# Reshaping an antibody against a CBS domain-containing protein

How does an antibody hold an exposed phenylalanine surrounded by charged side chains? The ring gains from being buried away from water, while the nearby acids and arginines pay for burial unless they find partners. This is the problem posed by a site on a CBS domain-containing protein from Actinomycetota. All structures and binding outcomes here come from computation, and none from measurement.

Target sequence: MGTLADIVNPDFLTVAPEDTLGEVAERMTQKNVGAVVVKDFGRLIGILTERDMLRAMAARVHTSDARVRQFMTADPITAGADTDLEQAAQIMLDNGFRHLPVVDGATVLGVVSLRRVLGGRRRKPANEPVSEMAPGSAPAPEAA

Starting antibody Fv: VH: QVQLQESGPGLVKPSETLSLTCTVSGFSISGKPWHWVRQAPGKGLEWLGVIDTKYPPLYNTPFTSRLTISVDTSKNQFSLKLSSVTAADTAVYYCARSLGTELDHWGQGTLVTVSS VL: EIVLTQSPDFQSVTPKEKVTITCRASQSVDTYLHWYQQKPDQSPKLLIKHASTLESGIPSRFSGSGSGTDFTLTINSLEAEDAATYYCQQGDDAPLTFGQGTKLEIK

Structure prediction before any mutation:
């Protein structure tokens, strides 16, 4: 029975709303992350995901011109670090998104994925590998 | 062509409120970040705060209790009020716009002197 | 608060020489670092944005480099009109902060 504090990775990627999608996609690939926090003057103003990048590609935008603010989810739902994993999963499922910013007041602690939240709820005995989903599995579409 | 022009009294008495207005022409003020920056005589640049109509204003830490930045979209203006001024608040005050966080357009500045 | 420290504070230079001004941040600002020129009795003027991108209308003798904590403004062949004070500014986090300035004078 854990909380978001137990699974959040503090090594998350932050970008600016005026950064280009191409620049951000490169950084997401290098850091191997599916979502980034969008920060403006120190404030959390959005989240940008791989699904948002896919929508940008479908819209045929030029990734050197298109900006994060044009495709991000503005003012995203967040959760505190003390939120239990069952509640966090319910928030994400009820709102149809797969990435949730974790905060402590105004401070962003990281981003958690629905897969990681669900895996944390059902954690197997400690001595088993946690690589439970094949990379080629077809995940449910993300809302955000 | 974006143009910014500061206006307001050039002389303010100690303990009173410094009040300035920035008039923006050539661009709508809505949905963009607008800044106040000041420079005491012979000194460097000091950021005071920013307003964007989508968010509450954000102030530099020493000014949070004395500074109010507000916007009047009908006049395409934003304003600064700095209460309880002292001689240390004597400076040239600039209004500016940012696109991201770079301040790409500046007003010409207005000197405000705090003196008895 | 992110402190920006410029070096040097002051430099007297001869025209056509190369000038280098450094800016060091107290923590990483990624590439969210901008450079300004301010001549006496004038407003600051944006020169370089995002560490290395030259603002439109700025002469190509100006260039910027760096990321993270260490940044450099270079004037490859100084002109007399470049006598001014130069400021770096970070845009990574509020409060936005400026370096203390570097004053260039012509010998």
């Amino acid at each position: 029975m854990g909380t978001l504090a137990d699974i959040v990775n503090p090594d998350f990627l932050t970008v600016a709303p005026e950064d280009t999608l191409g620049e951000v996609a490169e950084r997401m690939t290098q850091k191997n992350v599916g979502a980034v926090v969008v920060k403006d003057f120190g404030r959390l103003i959005g989240i940008l995901t791989e699904r948002d990048m896919l929508r940008a590609m479908a819209a045929r935008v030029h990734t050197s011109d298109a900006r994060v603010r044009q495709f991000m989810t503005a003012d995203p739902i967040t959760a505190g670090a003390d939120t239990d994993l069952e509640q966090a999963a319910q928030i994400m499922l009820d709102n149809g998104f797969r990435h949730l910013p974790v905060v402590d007041g105004a401070t962003v602690l990281g981003v958690v994925s629905l897969r990681r939240v669900l895996g944390g709820r059902r954690r197997k005995p400690a001595n088993e590998p946690v690589s439970e989903m094949a990379p080629g599995s077809a995940p449910a579409p993300e809302a955000a | 062509q974006v143009q910014l022009q500061e206006s307001g009294p050039g002389l303010v008495k100690p303990s009173e409120t410094l009040s300035l207005t920035c008039t923006v022409s050539g661009f709508s003020i809505s949905g963009k970040p607008w800044h106040w920056v000041r420079q005491a005589p012979g000194k460097g640049l000091e950021w005071l705060g920013v307003i964007d109509t989508k968010y509450p204003p954000l102030y530099n830490t020493p000014f949070t209790s004395r500074l109010t930045i507000s916007v009047d979209t009908s006049k395409n203006q934003f304003s600064l009020k700095l209460s309880s001024v002292t001689a240390a608040d004597t400076a040239v005050y600039y209004c500016a716009r940012s696109l991201g966080t770079e301040l790409d357009h500046w007003g010409q500045g207005t000197l405000v002197t705090v003196s008895s | 608060e992110i402190v920006l420290t410029q070096s040097p504070d002051f430099q007297s230079v001869t025209p056509k020489e190369k000038v280098t001004i450094t800016c060091r941040a107290s923590q990483s600002v990624d590439t969210y670092l901008h450079w300004y020129q301010q001549k006496p009795d004038q407003s600051p003027k944006l020169l370089i944005k995002h560490a290395s991108t030259l603002e439109s209308g700025i002469p190509s003798r100006f260039s910027g480099s760096g990321s993270g904590t260490d940044f450099t403004l270079t004037i490859n062949s100084l002109e007399a009109e470049d006598a001014a004070t130069y400021y770096c500014q970070q845009g990574d986090d509020a409060p936005l902060t400026f370096g203390q300035g570097t004053k260039l004078e012509i010998k």

Numbering is sequential along each chain and follows no antibody scheme. Binder residues are labelled heavy or light.

In the starting model, target F41 lies among heavy P33, H35, V50, L58 and T101 and light A94 and L96. Heavy Y55 rests against target R43 and I45, and the backbone of heavy P56 hydrogen-bonds to that arginine. Light Y32 meets target A16 and D19, while light D30 forms a salt bridge with target R27. Each variant is compared with the parent sequence, meaning the best design so far.

## Heavy L58D, light Y32V and light A94M

Heavy L58 and light A94 both lie against target F41. Light Y32 rests on target A16 and D19, hydrogen-bonding to the A16 backbone and to D19. Together, the three replacements are predicted to be very harmful.

No reliable bound arrangement emerges. Plausibly, aspartate brings charge to a nonpolar contact, valine loses the tyrosine's hydrogen bonds, and methionine crowds the ring, but their effects cannot be separated.

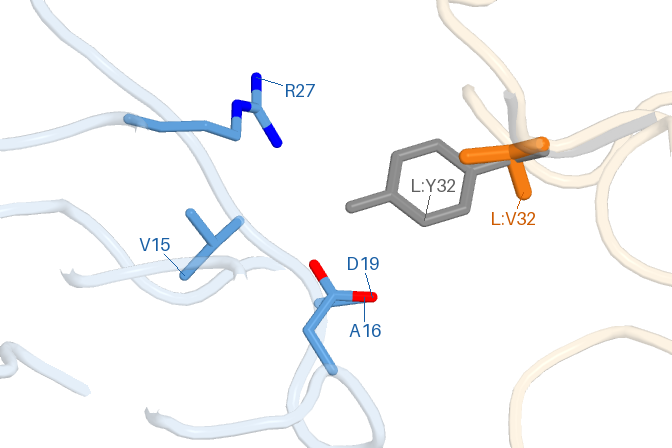
Light Y32V overlaid on the parent pose, with the old side chain gray, the new one orange, and target V15, A16, D19 and R27 blue. These views use one predicted model apiece and draw its polar contacts as dashes; the description keeps to bonds found in a majority of the models.

## Heavy S98E

Heavy S98, in CDR-H3, only grazes target F41. Glutamate here is predicted to be strongly harmful.

The antibody can no longer be placed with confidence. A longer, charged side chain probably fits poorly at the edge of a pocket for a phenyl ring, so even a residue with little contact can be hard to replace.

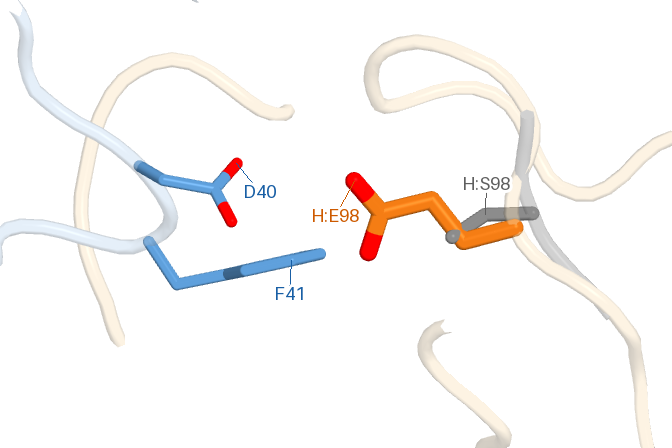
Heavy S98E overlaid on the parent pose, with target D40 and F41.

## Heavy S98V and light Y32D

This variant changes the same serine beside target F41, along with the tyrosine that holds target A16 and D19. The prediction is that the pair does severe harm.

There is no dependable complex to inspect. Aspartate lacks the tyrosine's ring and may be repelled by target D19, and branched valine may be awkward at heavy 98. Either could explain the loss.

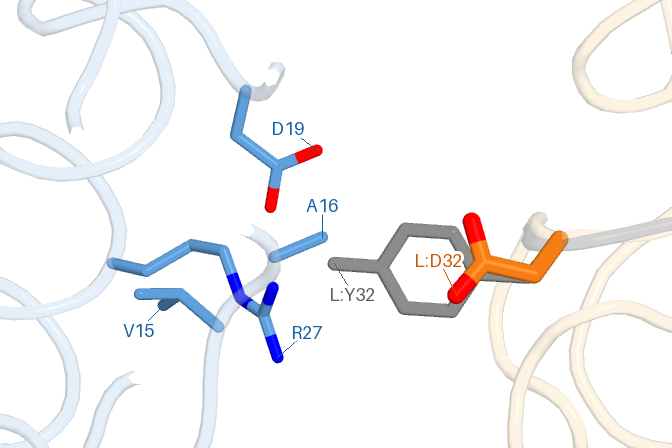
Light Y32D overlaid on the parent pose, with target V15, A16, D19 and R27.

## Heavy G100R and light D30Y

Heavy G100 lightly contacts target E18 and F41, and light D30 pairs with target R27. Replacing both is predicted to be very harmful.

The binding geometry becomes uncertain. Arginine might seem a natural partner for target E18, but glycine permits close approaches and backbone shapes that other residues resist. Tyrosine also removes the charge facing target R27, so neither replacement can be singled out.

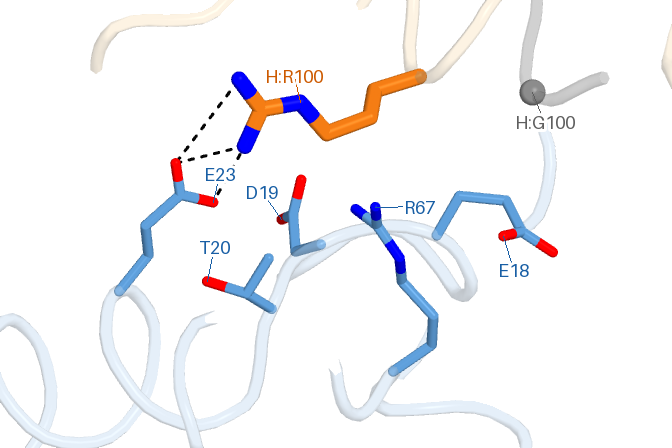
Heavy G100R with target E18, D19, T20, E23 and R67.

## Light D92L

Light D92, in CDR-L3, makes only a glancing contact with target K39. Leucine is predicted to be harmless, though no improvement, and the parent sequence stays as it is.

Light L92 forms a backbone-to-backbone hydrogen bond with target G42, as light A94 now does with target F41. Heavy K32 gains a salt bridge to target E18. Light Y32 gains a hydrogen bond to the target T14 backbone but stops packing against D19. These additions bring no net benefit, and the contacts alone do not explain why.

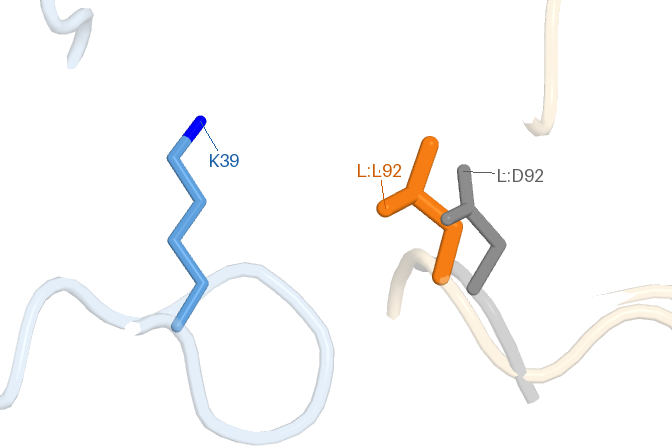
Light D92L with target K39.

## Heavy T101L

Heavy T101 forms part of the wall around target F41. A leucine in its place is predicted to be highly harmful.

The model settles on no trustworthy pose. Although leucine usually suits an aromatic neighbour, this position may lack room for it or may need a polar group.

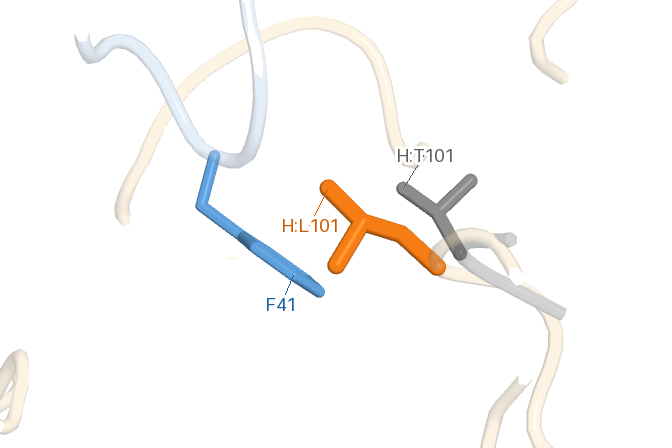
Heavy T101L overlaid on the parent pose, with target F41.

## Light T31K

Light T31 sits between interface residues in CDR-L1 but has no lasting target contact itself. Lysine is predicted to be helpful, and it enters the parent sequence.

Light K31 forms salt bridges with target D19 and E23. Its long, positive side chain probably helps by reaching acids that threonine leaves unused. The loop now complements a mixed patch, with an acid facing target R27 and a base facing the carboxylates.

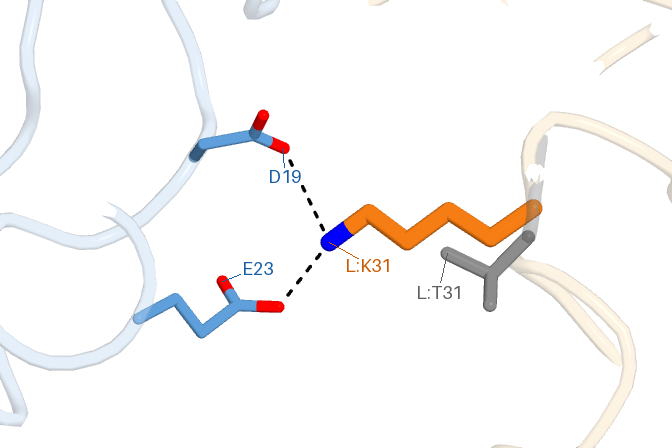
Light T31K with target D19 and E23.

## Heavy H35W, P57N and T101N

Heavy H35 and T101 both press against target F41, whereas heavy P57, in CDR-H2, has no persistent target contact. This combination is predicted to do great harm.

No convincing pose results. Tryptophan could overfill the pocket, and losing proline could loosen the loop that meets target R43. The asparagine at heavy 101 cannot be judged from this variant alone.

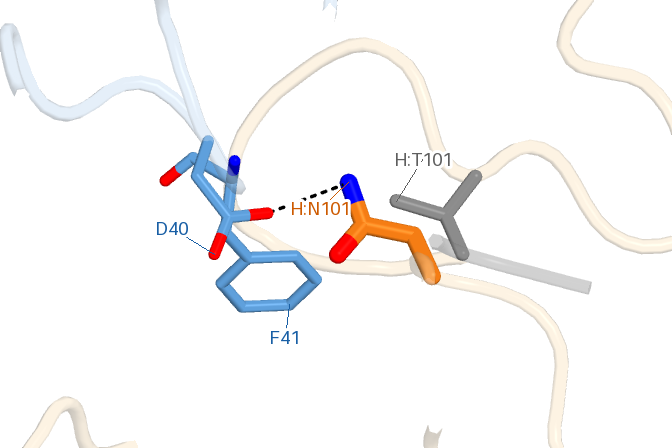
Heavy T101N with target D40 and F41.

## Heavy S98W and light K31R

Heavy S98 borders target F41, and light K31 bridges to target D19 and E23. Changing them together is predicted to be very harmful.

Without a reliable pose, the fate of the salt bridges is unknown. Arginine preserves the charge, making tryptophan the likelier cause. That inference fits the losses seen with glutamate and valine at heavy 98, both also larger than serine.

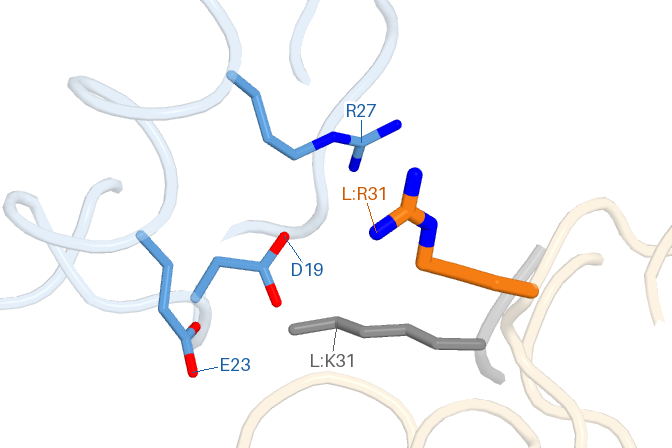
Light K31R with target D19, E23 and R27.

## Heavy T101N and light A94S

Heavy T101 and light A94 each pack against target F41. The pair of replacements is predicted to be helpful, and both are carried forward.

Heavy N101 now just brushes target A16 and F41, and light S94 brushes target F41 and G42. Heavy L58 also loses its packing on the ring, so the contacts do not explain the gain. Compact polar groups may suit the pocket's rim, though neither replacement is tested alone. The result also suggests that heavy H35W or P57N caused the earlier loss involving heavy T101N.

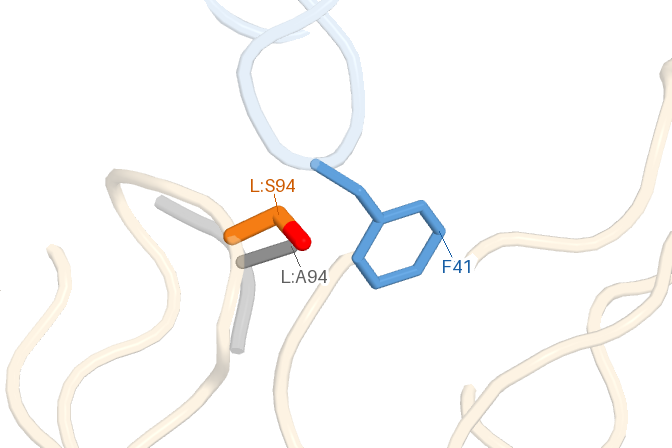
Light A94S with target F41.

## Heavy L99R

Heavy L99, in CDR-H3, has marginal contact with target E18. The prediction for arginine is harmless but neutral, so it is not kept.

Heavy R99 ends up near the like-charged target R67, with no salt bridge to E18, while heavy L58 regains its packing on target F41. The position probably has enough room and solvent exposure to tolerate a long, charged side chain.

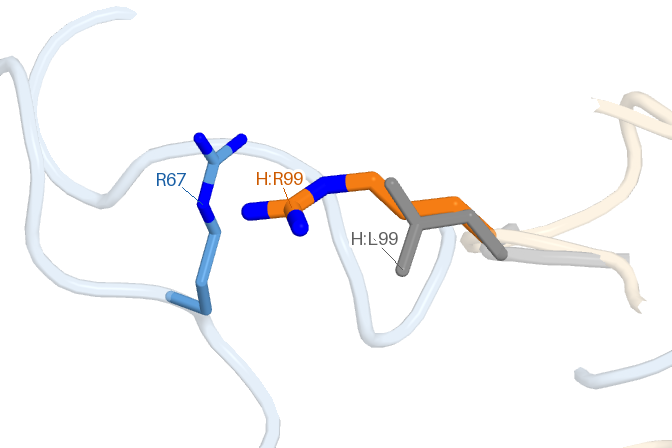
Heavy L99R with target R67.

## Heavy D52E and light S94F

Heavy D52 lies close to another acid, target D40, and light S94 skims target F41 and G42. Enlarging both is predicted to be severely harmful.

The complex cannot be modelled with confidence. Glutamate may bring the negative charges closer, and phenylalanine may take space that the target's ring needs. Crowding would also fit the earlier loss involving methionine at light 94, although neither bulky residue is tested alone.

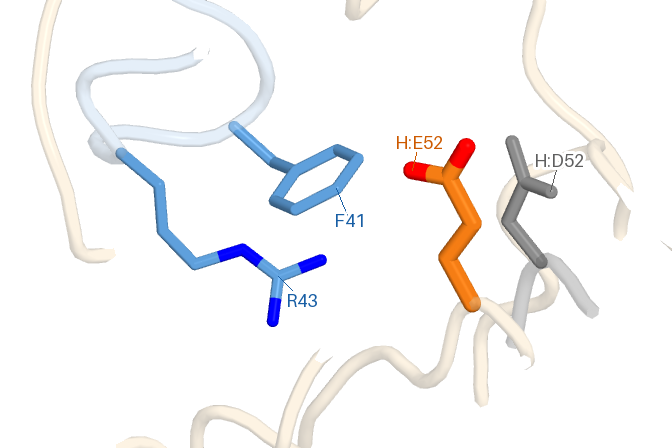
Heavy D52E with target F41 and R43.

## Heavy L99G, light D92Y and light D93Q

All three positions make faint contacts in the parent sequence: heavy L99 with target E18, light D92 with target G42, and light D93 with target F41 and G42. This set is predicted to be helpful, and all three join the parent sequence.

Light Y92 makes a backbone-to-backbone hydrogen bond with target G42, and heavy N101 now packs against target F41. Heavy G99 and light Q93 keep the same faint contacts. Removing acids near a loop carrying target D40 may help, as may a more flexible CDR-H3. The hydrogen bond is unlikely to be the whole reason, since light D92L makes it without benefit.

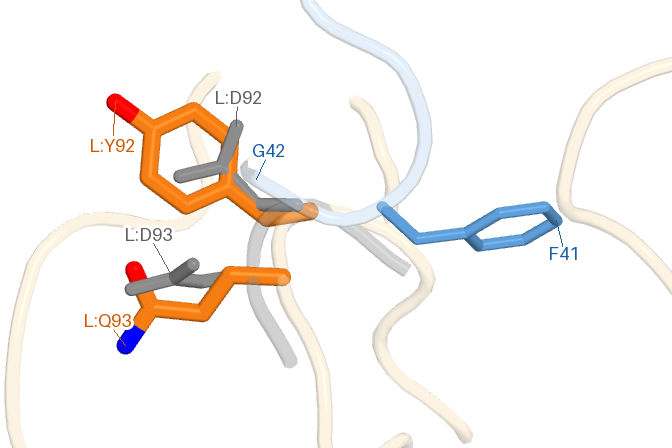
Light D92Y and D93Q with target F41 and G42.

## Heavy H35L, heavy G100M and light G91I

Heavy H35 lines the pocket for target F41. Both glycines just reach that ring, and heavy G100 also grazes target E18. The variant is predicted to be very harmful.

Heavy L35 still packs against target F41, heavy M100 lies on target E18, and light I91 takes over the backbone bond to target G42 from light Y92. That tyrosine now rests on target T14 and has a backbone hydrogen bond with K39, while light Y32 bonds to the target T14 backbone. However, packing is lost between heavy N101 and target F41, and between light Y32 and target D19. Filling the glycine positions may shift the interface, trading central contacts for less useful ones.

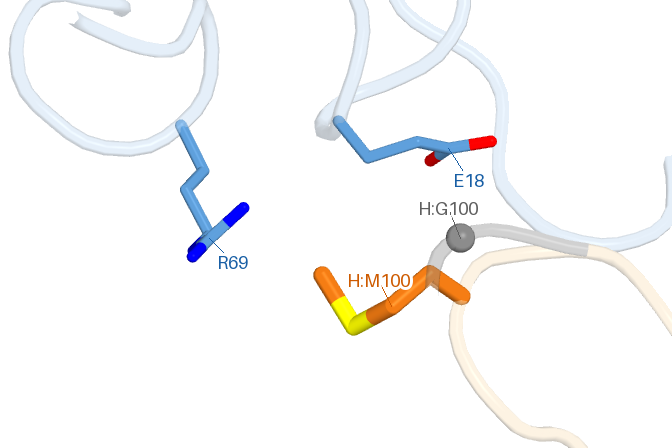
Heavy G100M with target E18 and R69.

## Heavy L58R and N101S

In the current parent sequence, heavy L58 lies against target F41 and R43, and heavy N101 against target F41. Substantial harm is predicted when both are replaced.

No pose is well supported. Arginine would put positive charge beside target R43 and the nonpolar ring, and serine may leave a gap. Variants with either charge at heavy 58 fare badly, which suggests a need for a nonpolar residue, though both carry other replacements.

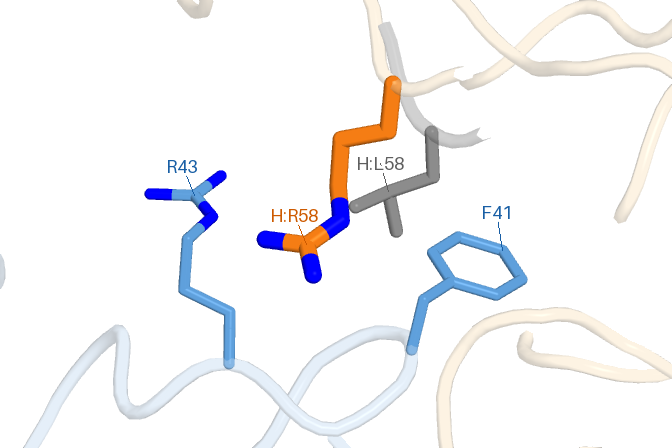
Heavy L58R with target F41 and R43.

## Heavy G100L

Here heavy G100, with its slight contacts to target E18 and F41, is changed on its own. Leucine is predicted to be strongly harmful.

The bound arrangement is again uncertain. The loop probably needs glycine's small size or backbone freedom, which would also fit the variants carrying arginine and methionine here.

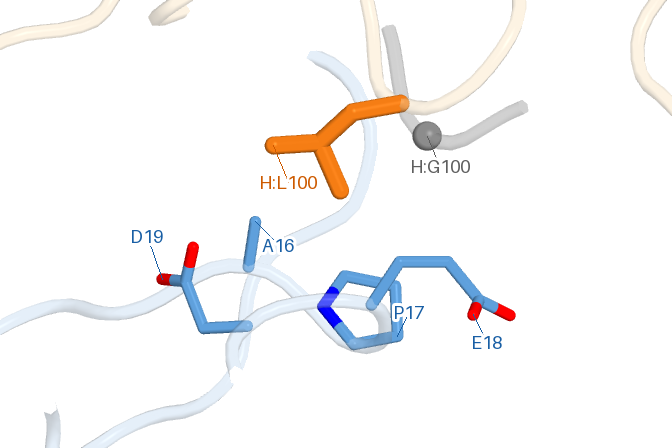
Heavy G100L with target A16, P17, E18 and D19.

## The final design and what this target wants

The best design carries heavy L99G and T101N with light T31K, D92Y, D93Q and A94S. It is predicted to be far better than the start, and its interface is modelled with confidence, including a backbone-to-backbone hydrogen bond between light S94 and target F41.

Final sequence: VH: QVQLQESGPGLVKPSETLSLTCTVSGFSISGKPWHWVRQAPGKGLEWLGVIDTKYPPLYNTPFTSRLTISVDTSKNQFSLKLSSVTAADTAVYYCARSGGNELDHWGQGTLVTVSS VL: EIVLTQSPDFQSVTPKEKVTITCRASQSVDKYLHWYQQKPDQSPKLLIKHASTLESGIPSRFSGSGSGTDFTLTINSLEAEDAATYYCQQGYQSPLTFGQGTKLEIK

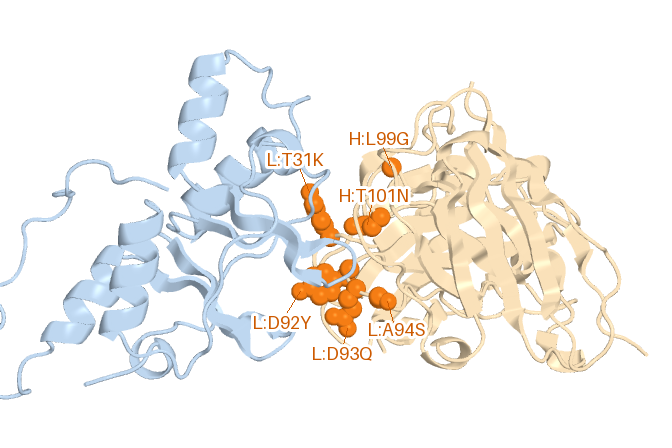
The whole final complex, with the target pale blue, the binder pale orange, and side chains that differ from the start as orange spheres.

The predictions favor a close-fitting, largely nonpolar pocket for target F41, built from heavy P33, H35, V50 and L58 and light L96. Around it they favor compact residues: serine at heavy 98, glycine at heavy 100, and asparagine at heavy 101 paired with serine at light 94. Heavy Y55 and P56 hold target R43, while CDR-L3 pairs with the backbone of target F41 and G42, with uncharged residues at light 92 and 93 in the best design.

In CDR-L1, they favor an acid at light 30 for target R27, lysine at light 31 for target D19 and E23, and tyrosine at light 32 for target A16 and D19. Heavy 99 and light 92 tolerate varied side chains. The changes to avoid, as modelled, are added bulk or charge around target F41, loss of light Y32, and a large side chain at heavy 100.